Client: The target is a DJ-1/PfpI domain-containing protein from Bacillales: MKKTAVLIYPQYSEYELSVALSILMQGEKPVITIGLNNLPIRGESGLTCLTDTTIDEVNLEEIDSLLLTGCMDILALEGKKEIFEFISRIESKATVIGSISSSPYLLANAGLLNGKKYTIGMTEENREKSGVFEKENYSEELVVQDGKLITARGRGFIRFGVCFGKALNLKFDENWYKE

The starting nanobody is: QVQLQESGGGLVQAGGSLRLSCAASGRTFTNLVMGWYRQAPGKEREFVATISFSGYTIYADSVKGRFTISRDNAKNTVYLQMNSLKPEDTAVYYCAAFKYDGGFGWPRDPDGYDYWGQGTQVTVSS

The two are predicted to dock like this:
């Protein structure tokens, strides 16, 4: 079974991944954590991740899905072309892409939201200033699925994880995450 | 619920230093992300620096290397140490804060901040 890639970057939001990771475990879906480099990465809540591999070393043939989480300063990643190139390369391999909170900004910059409905935790003013979003395709729903793309607000992290697991056709008990 | 009070502004010659303070009062101080913005006459409010409750710092390019943001949780205070001041640093400096929201990725966006101080004037003369 191919792996779900989890891209990790400074100040990543640990809680936004929590339900999705739990569902991947229940479904016996292997996970690979990927960093921009081989240094430890501290999350916004203080959990430090030493990733399994890096964007330069990972074998994309082993991957069929992608998870992206928000972080404290998503704009710090804007100047790192290698992250957008990596996302673009993995998109052709991925059957499901999940992107929560601020991370749909990365999809927009990689050109993956063109013509797609989406949500993001970002004001209309800032979406317009950024120049990378299509105004007509924004939705205020907690979780938005358009084809293989699942975008979500951070508050929707439970529904996001459930939606991601269903899109992968995984076996899991979603009632475990209720309430 | 959170009140912010800036201090430490004043008049300084170019090349000089100032240290701004922002005292926070009210509930839930330790889960605040806090920062500084500035506004020169006739201009929009500009991001300067932010510090998370865990100590992660972000700076505007125009101040990087000259300004240092820090926090002292025992005093409920955030500081901005401003060195090598230039006339273009002249502005009213505002302290701002928002409660932790997890995955909030826009600390450079003033619209994302829930609480604002009254501001303190910094004037840098040539």
């Amino acid at each position: 079974m191919k792996k779900t890639a989890v891209l990790i970057y400074p100040q990543y939001s640990e809680y936004e991944l929590s339900v999705a990771l739990s569902i991947l475990m229940q479904g016996e879906k292997p996970v690979i954590t990927i960093g921009l480099n081989n240094l430890p990465i501290r999350g916004e809540s203080g959990l430090t991740c030493l990733t399994d591999t890096t964007i330069d070393e990972v074998n994309l043939e082993e991957i069929d899905s992608l998870l992206l989480t928000g972080c404290m300063d998503i704009l710090a990643l804007e100047g790192k072309k290698e992250i957008f190139e990596f996302i673009s390369r993995i998109e052709s391999k991925a059957t499901v892409i999940g992107s929560i909170s601020s991370s749909p900004y990365l999809l927009a910059n990689a050109g993956l939201l063109n013509g797609k409905k989406y949500t993001i935790g970002m004001t209309e003013e800032n979406r317009e200033k950024s120049g990378v979003f299509e105004k007509e395709n924004y939705s205020e729903e907690l979780v938005v699925q358009d084809g293989k793309l699942i975008t979500a607000r951070g508050r929707g992290f439970i529904r996001f994880g459930v939606c991601f697991g269903k899109a992968l056709n995984l076996k899991f008990d979603e009632n475990w995450y209720k309430e | 619920q959170v009140q912010l009070q800036e201090s430490g502004g004043g008049l300084v010659q170019a090349g000089g230093s100032l240290r701004l303070s922002c005292a926070a009062s009210g509930r839930t101080f330790t889960n605040l992300v806090m920062g500084w913005y500035r506004q020169a006459p006739g201009k929009e409010r500009e991001f300067v620096a932010t510090i998370s409750f865990s100590g992660y710092t972000i700076y505007a390019d125009s101040v990087k290397g000259r300004f240092t943001i820090s926090r002292d949780n025992a005093k409920n205070t955030v500081y901005l140490q401003m060195n090598s001041l230039k006339p273009e640093d002249t502005a009213v400096y505002y302290c701002a804060a928002f409660k932790y929201d997890g995955g909030f990725g826009w600390p450079r966006d003033p619209d994302g901040y829930d609480y604002w101080g009254q501001g303190t004037q910094v004037t840098v003369s040539s």

Consultant: All structures and binding effects discussed here are computed predictions, not laboratory measurements.

Client: Numbering sequentially along each chain, is the nanobody variant with isoleucine 58 to threonine and glycine 103 to leucine worth pursuing?

Consultant: No, it is predicted to bind far worse, with no reliable pose. Originally, Ile58 in CDR2 rests against target Met72 and Asp73, while the Gly103 backbone in CDR3 hydrogen-bonds to target Glu44, Ser101 and Ser102. Leucine may crowd that close approach, though either edit could be responsible.

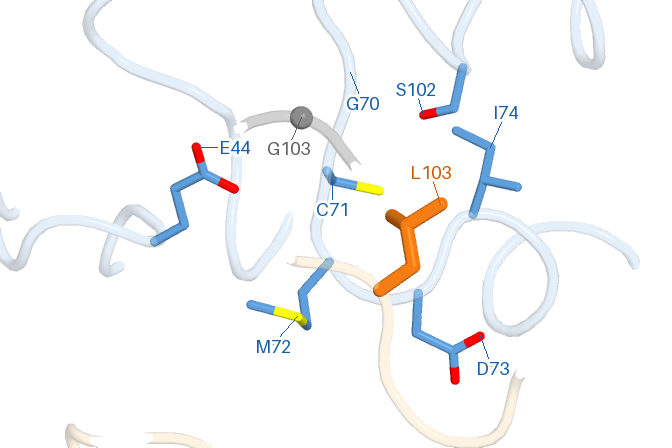
Glycine 103 to leucine, overlaid on the earlier pose, with the old residue gray, the new orange, and target residues including Glu44 and Ser102 blue. In every panel, a dashed line is a polar contact in that particular model; some don't hold up in repeat predictions, and the text doesn't count them.

Client: Up, down or flat: how do tyrosine 56 to glutamine and tyrosine 100 to isoleucine affect binding?

Consultant: Sharply down in the prediction, with no dependable placement. Tyr56 lies against target Gln11 and Met72, and Tyr100 touches and hydrogen-bonds to target Glu44. Losing both rings probably strips away useful packing.

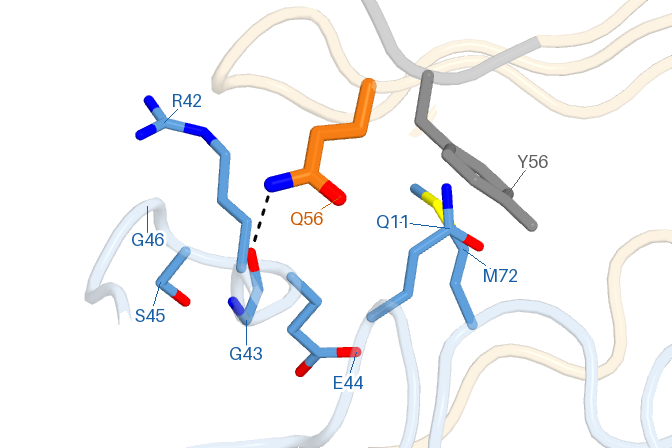
Tyrosine 56 to glutamine, with target Gln11, Glu44 and Met72.

Client: Is tyrosine 100 to phenylalanine with glycine 105 to isoleucine neutral?

Consultant: No, it is predicted to be detrimental, and the pose is uncertain. Phenylalanine lacks the hydroxyl for bonding to target Glu44, and branched isoleucine may disturb Gly105's backbone hydrogen bond with target Ile74. The starting design stays.

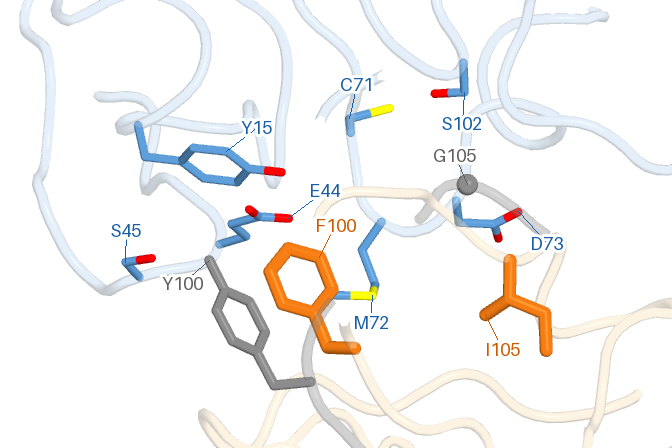
Tyrosine 100 to phenylalanine and glycine 105 to isoleucine, with target Glu44, Met72 and Asp73.

Client: Is phenylalanine 53 to serine with tryptophan 106 to histidine worth pursuing?

Consultant: Yes, predicted binding improves, and both edits enter the best design so far. Position 53 has no steady target contact either way. Trp106 lies against target Ile74, Leu75, Tyr105 and Met122 and bonds to the Gly121 backbone; the smaller His106 touches target Leu75 and Asn126. Meanwhile, Tyr100 gains packing against target Met72 and a hydrogen bond to its backbone, as Val33 and Pro107 lose their packing there. That rearrangement may help, but neither edit can be credited alone.

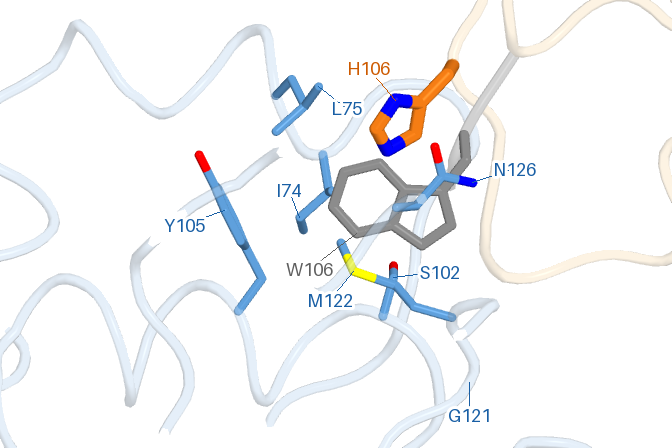
Tryptophan 106 to histidine, with target Leu75, Met122 and Asn126.

Client: Up, down or flat for glycine 105 to tyrosine with aspartate 111 to glutamate?

Consultant: Far down, as modelled, with no trustworthy pose. Gly105 now shares a backbone hydrogen bond with target Met72, which a bulky ring could disrupt. Asp111 forms a salt bridge with target Lys129 near the like-charged Glu125, so a longer acid might upset that balance.

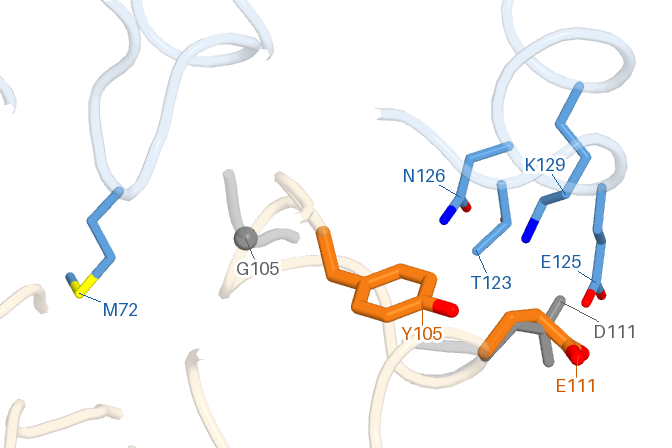
Glycine 105 to tyrosine and aspartate 111 to glutamate, overlaid on the earlier pose, with target Met72, Glu125 and Lys129.

Client: Is glycine 103 to serine with phenylalanine 104 to leucine a neutral change?

Consultant: No, it is predicted to be very harmful, leaving the placement unresolved. Gly103's backbone bonds to target Glu44, Cys71, Ser101 and Ser102, where even serine may not fit. Leucine also replaces a ring touching target Ile74, Ser102, Met122 and Asn126, so the cause is not isolated.

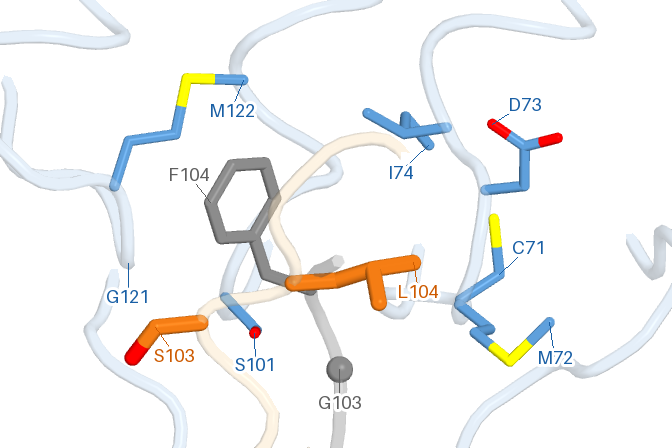
Glycine 103 to serine and phenylalanine 104 to leucine, overlaid on the earlier pose, with target Cys71, Ser101 and Met122.

Client: Is valine 33 to isoleucine with histidine 106 to tryptophan worth taking further?

Consultant: No, expected binding is much worse, and no clear pose emerges. Val33 in CDR1 only grazes target Met72, while His106 meets target Leu75 and Asn126. The starting design accommodates tryptophan here, so the isoleucine or the combination may be at fault; the contacts don't settle it.

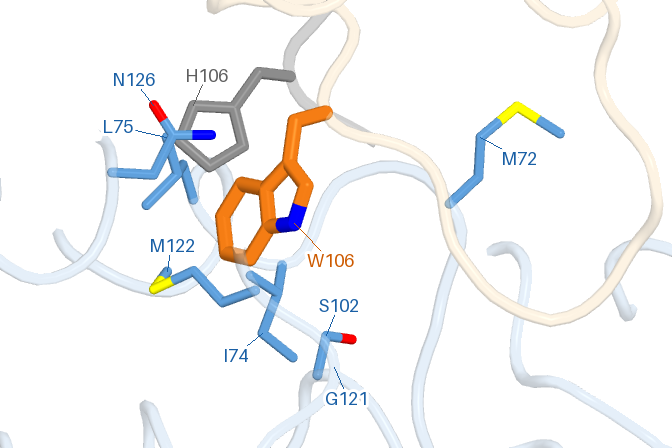
Histidine 106 to tryptophan, with target Ile74, Leu75 and Asn126.

Client: Does binding go up, down or stay flat with valine 33 to tryptophan and tyrosine 100 to histidine?

Consultant: Steeply down in the prediction, without a credible pose. Tyr100 contacts and hydrogen-bonds to both target Glu44 and Met72, a span the shorter histidine may not cover. Tryptophan at 33 could also crowd that methionine.

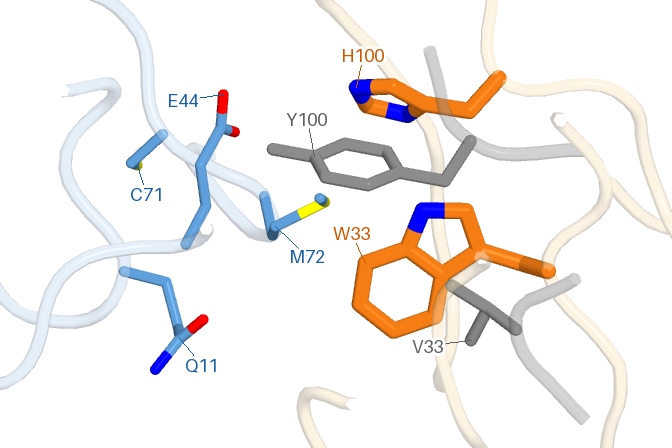
Tyrosine 100 to histidine and valine 33 to tryptophan, with target Glu44 and Met72.

Client: Is serine 52 to glutamine with isoleucine 58 to tryptophan neutral?

Consultant: No, predicted binding suffers badly, and the pose is unreliable. Ser52 and Ile58 both sit against target Met72, with Ile58 also reaching target Asp73. Both edits add bulk where CDR2 may already fit snugly.

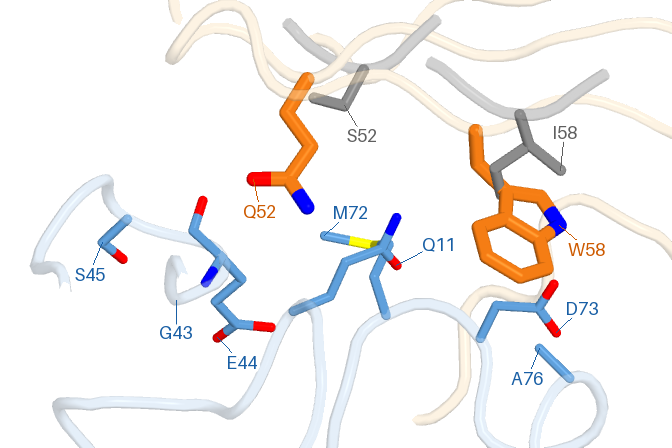
Isoleucine 58 to tryptophan and serine 52 to glutamine, with target Gln11, Met72 and Asp73.

Client: Is the variant with tyrosines 56 and 100 to phenylalanine worth pursuing?

Consultant: No, it is computed to bind far worse and cannot be placed reliably. Only the hydroxyls go. Tyr100's hydrogen bonds to target Glu44 and the Met72 backbone are the likelier loss, but Tyr56, against target Gln11 and Met72, may contribute.

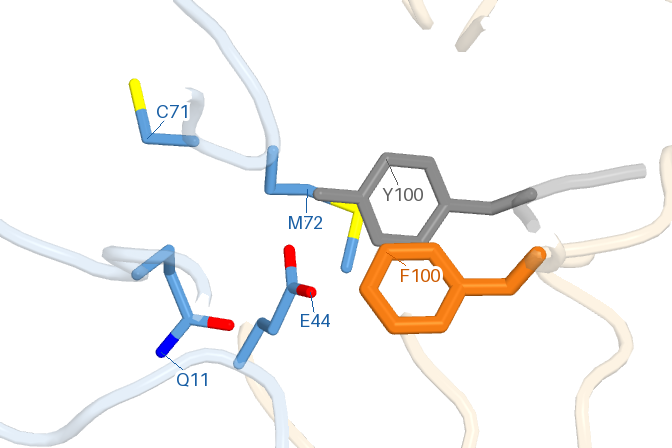
Tyrosine 100 to phenylalanine, with target Glu44 and Met72.

Client: Up, down or flat for isoleucine 58 to arginine with aspartate 109 to leucine?

Consultant: Far down, as predicted, with no settled pose. Leucine cannot keep Asp109's salt bridge to target Lys129. Arginine might pair with target Asp73, but it replaces a compact hydrophobic contact with target Met72.

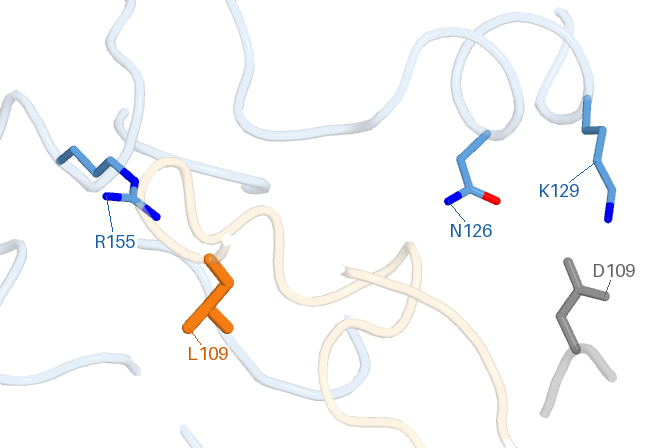
Aspartate 109 to leucine, overlaid on the earlier pose, with target Asn126, Lys129 and Arg155.

Client: Is serine 54 to threonine with phenylalanine 104 to serine neutral?

Consultant: No, it is predicted to be beneficial, and this becomes the best design so far. Ser104 gives up the ring's contacts with target Ile74, Met122 and Asn126, keeps target Ser102, and hydrogen-bonds to the backbone of target Gly121. Thr54 merely brushes target Glu44, where serine brushes Gln11 too, and Val33 regains packing against target Met72. A small polar residue plausibly suits position 104, though the edits are not separated.

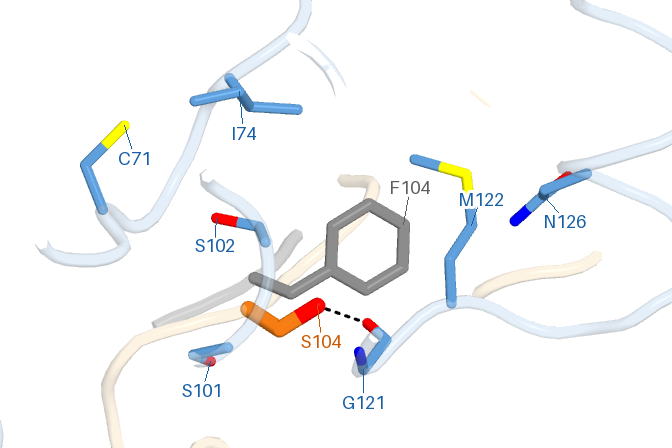
Phenylalanine 104 to serine, with target Ser102, Gly121 and Met122.

Client: Is threonine 54 to tyrosine with isoleucine 58 to histidine worth following up?

Consultant: No, modelled binding is much worse, and the placement is doubtful. Tyrosine may be too large near target Glu44, and polar histidine may match target Met72 and Asp73 less closely than isoleucine does.

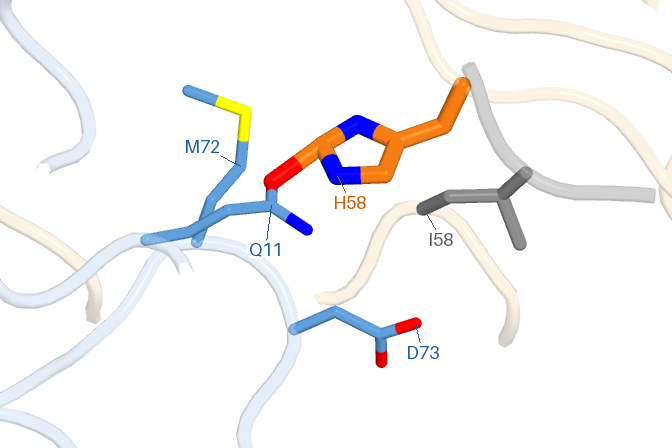
Isoleucine 58 to histidine, with target Gln11, Met72 and Asp73.

Client: Up, down or flat for serine 52 to glutamine with glycine 105 to alanine?

Consultant: Strongly down in the prediction, with no convincing pose. Both positions meet target Met72, Ser52 by packing and Gly105 through a backbone hydrogen bond. Glutamine may overfill the space, or alanine may restrict the loop's shape.

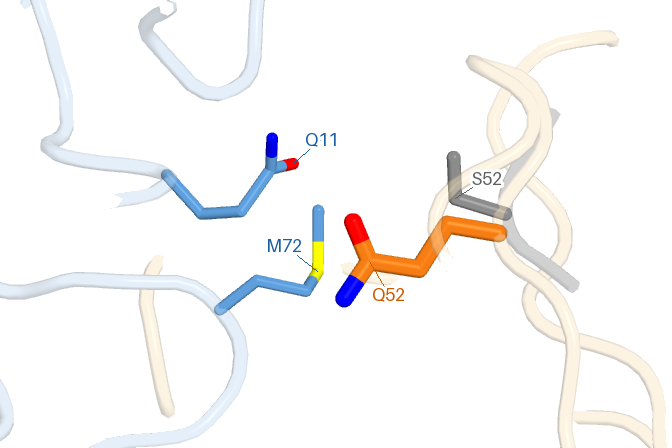
Serine 52 to glutamine, with target Gln11 and Met72.

Client: Is glycine 105 to proline with arginine 108 to proline neutral?

Consultant: No, it is predicted to be severely detrimental, leaving the pose undetermined. Proline stiffens the loop and lacks an amide hydrogen, which may break Gly105's backbone bond with target Met72. Replacing Arg108 also removes the charge that pairs with target Asp73.

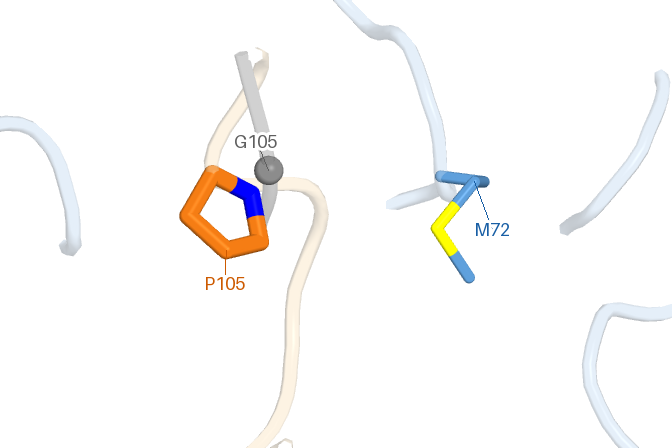
Glycine 105 to proline, with target Met72.

Client: Is asparagine 31 to threonine with aspartate 111 to glycine worth pursuing?

Consultant: No, it is expected to bind worse. Position 31 has no steady contact before or after. Gly111 only skims target Thr123, escaping the like charge of target Glu125 but losing the Lys129 salt bridge. Asp109 gains contacts with target Thr123 and Asn126, yet Ile58, Gly103 and Ser104 lose theirs with target Met72, Cys71 and Ser102, respectively. The bridge may help seat the whole loop.

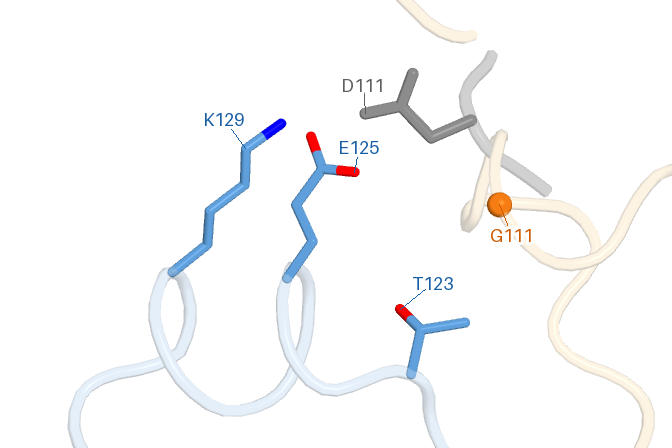
Aspartate 111 to glycine, with target Thr123, Glu125 and Lys129.

Client: Up, down or flat for aspartate 101 to glutamate with histidine 106 to tryptophan?

Consultant: Up in the prediction, and both edits are kept. His106 by now touches target Met122 and Asn126, hydrogen-bonding to the latter. Trp106 instead spreads across target Ile74, Leu75, Ser102, Tyr105 and Met122 and bonds to the Gly121 backbone. Ser104 gains a backbone bond and packing with target Ser101, and Arg108 reaches target Leu75. In exchange, position 101's backbone bond to target Tyr15 fades to a light touch, and Gly105 loses its bond with target Met72. Unlike the earlier return to tryptophan, this variant has Val33, Thr54, Glu101 and Ser104; perhaps the small serine lets the ring settle better.

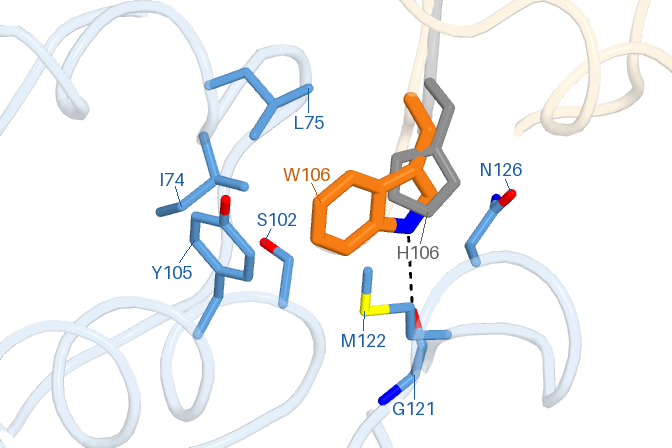
Histidine 106 to tryptophan, with target Ile74, Leu75, Tyr105 and Met122.

Client: Which design is best overall?

Consultant: That one, with a confidently modelled interface and far better predicted binding than the start. It carries phenylalanine 53 to serine, serine 54 to threonine, aspartate 101 to glutamate and phenylalanine 104 to serine: QVQLQESGGGLVQAGGSLRLSCAASGRTFTNLVMGWYRQAPGKEREFVATISSTGYTIYADSVKGRFTISRDNAKNTVYLQMNSLKPEDTAVYYCAAFKYEGGSGWPRDPDGYDYWGQGTQVTVSS

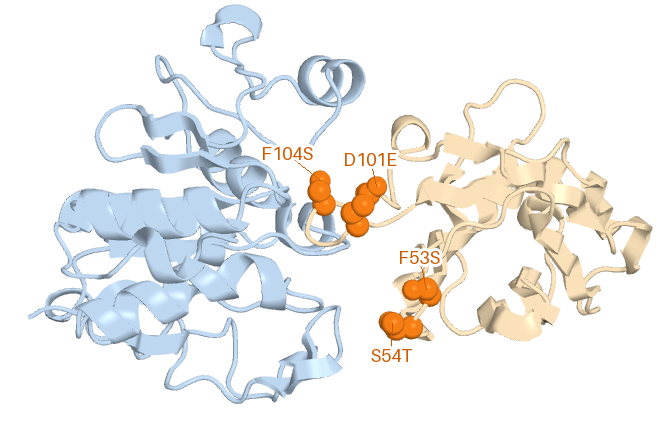
The final complex, with the target pale blue, the binder pale orange, and side chains that differ from the start as orange spheres.

Client: What does this target want from a binder?

Consultant: The edits all come in pairs, so single-position preferences are inferences. The predictions favor surrounding target Met72 with small Ser52, aromatic Tyr56, aliphatic Ile58 and Tyr100, whose hydroxyl appears important and which also bonds to target Glu44. They favor Gly103 and a small polar Ser104 beside target Ser101 and Ser102 and, in that setting, Trp106 on the hydrophobic patch of target Ile74, Leu75, Tyr105 and Met122. Complementary charges complete the site: Arg108 for target Asp73, and Asp109 and Asp111 for target Lys129. The predictions argue against adding side chains at 103 or 105, enlarging 33 or 52, replacing Ile58 or either interface tyrosine, and giving up those salt bridges.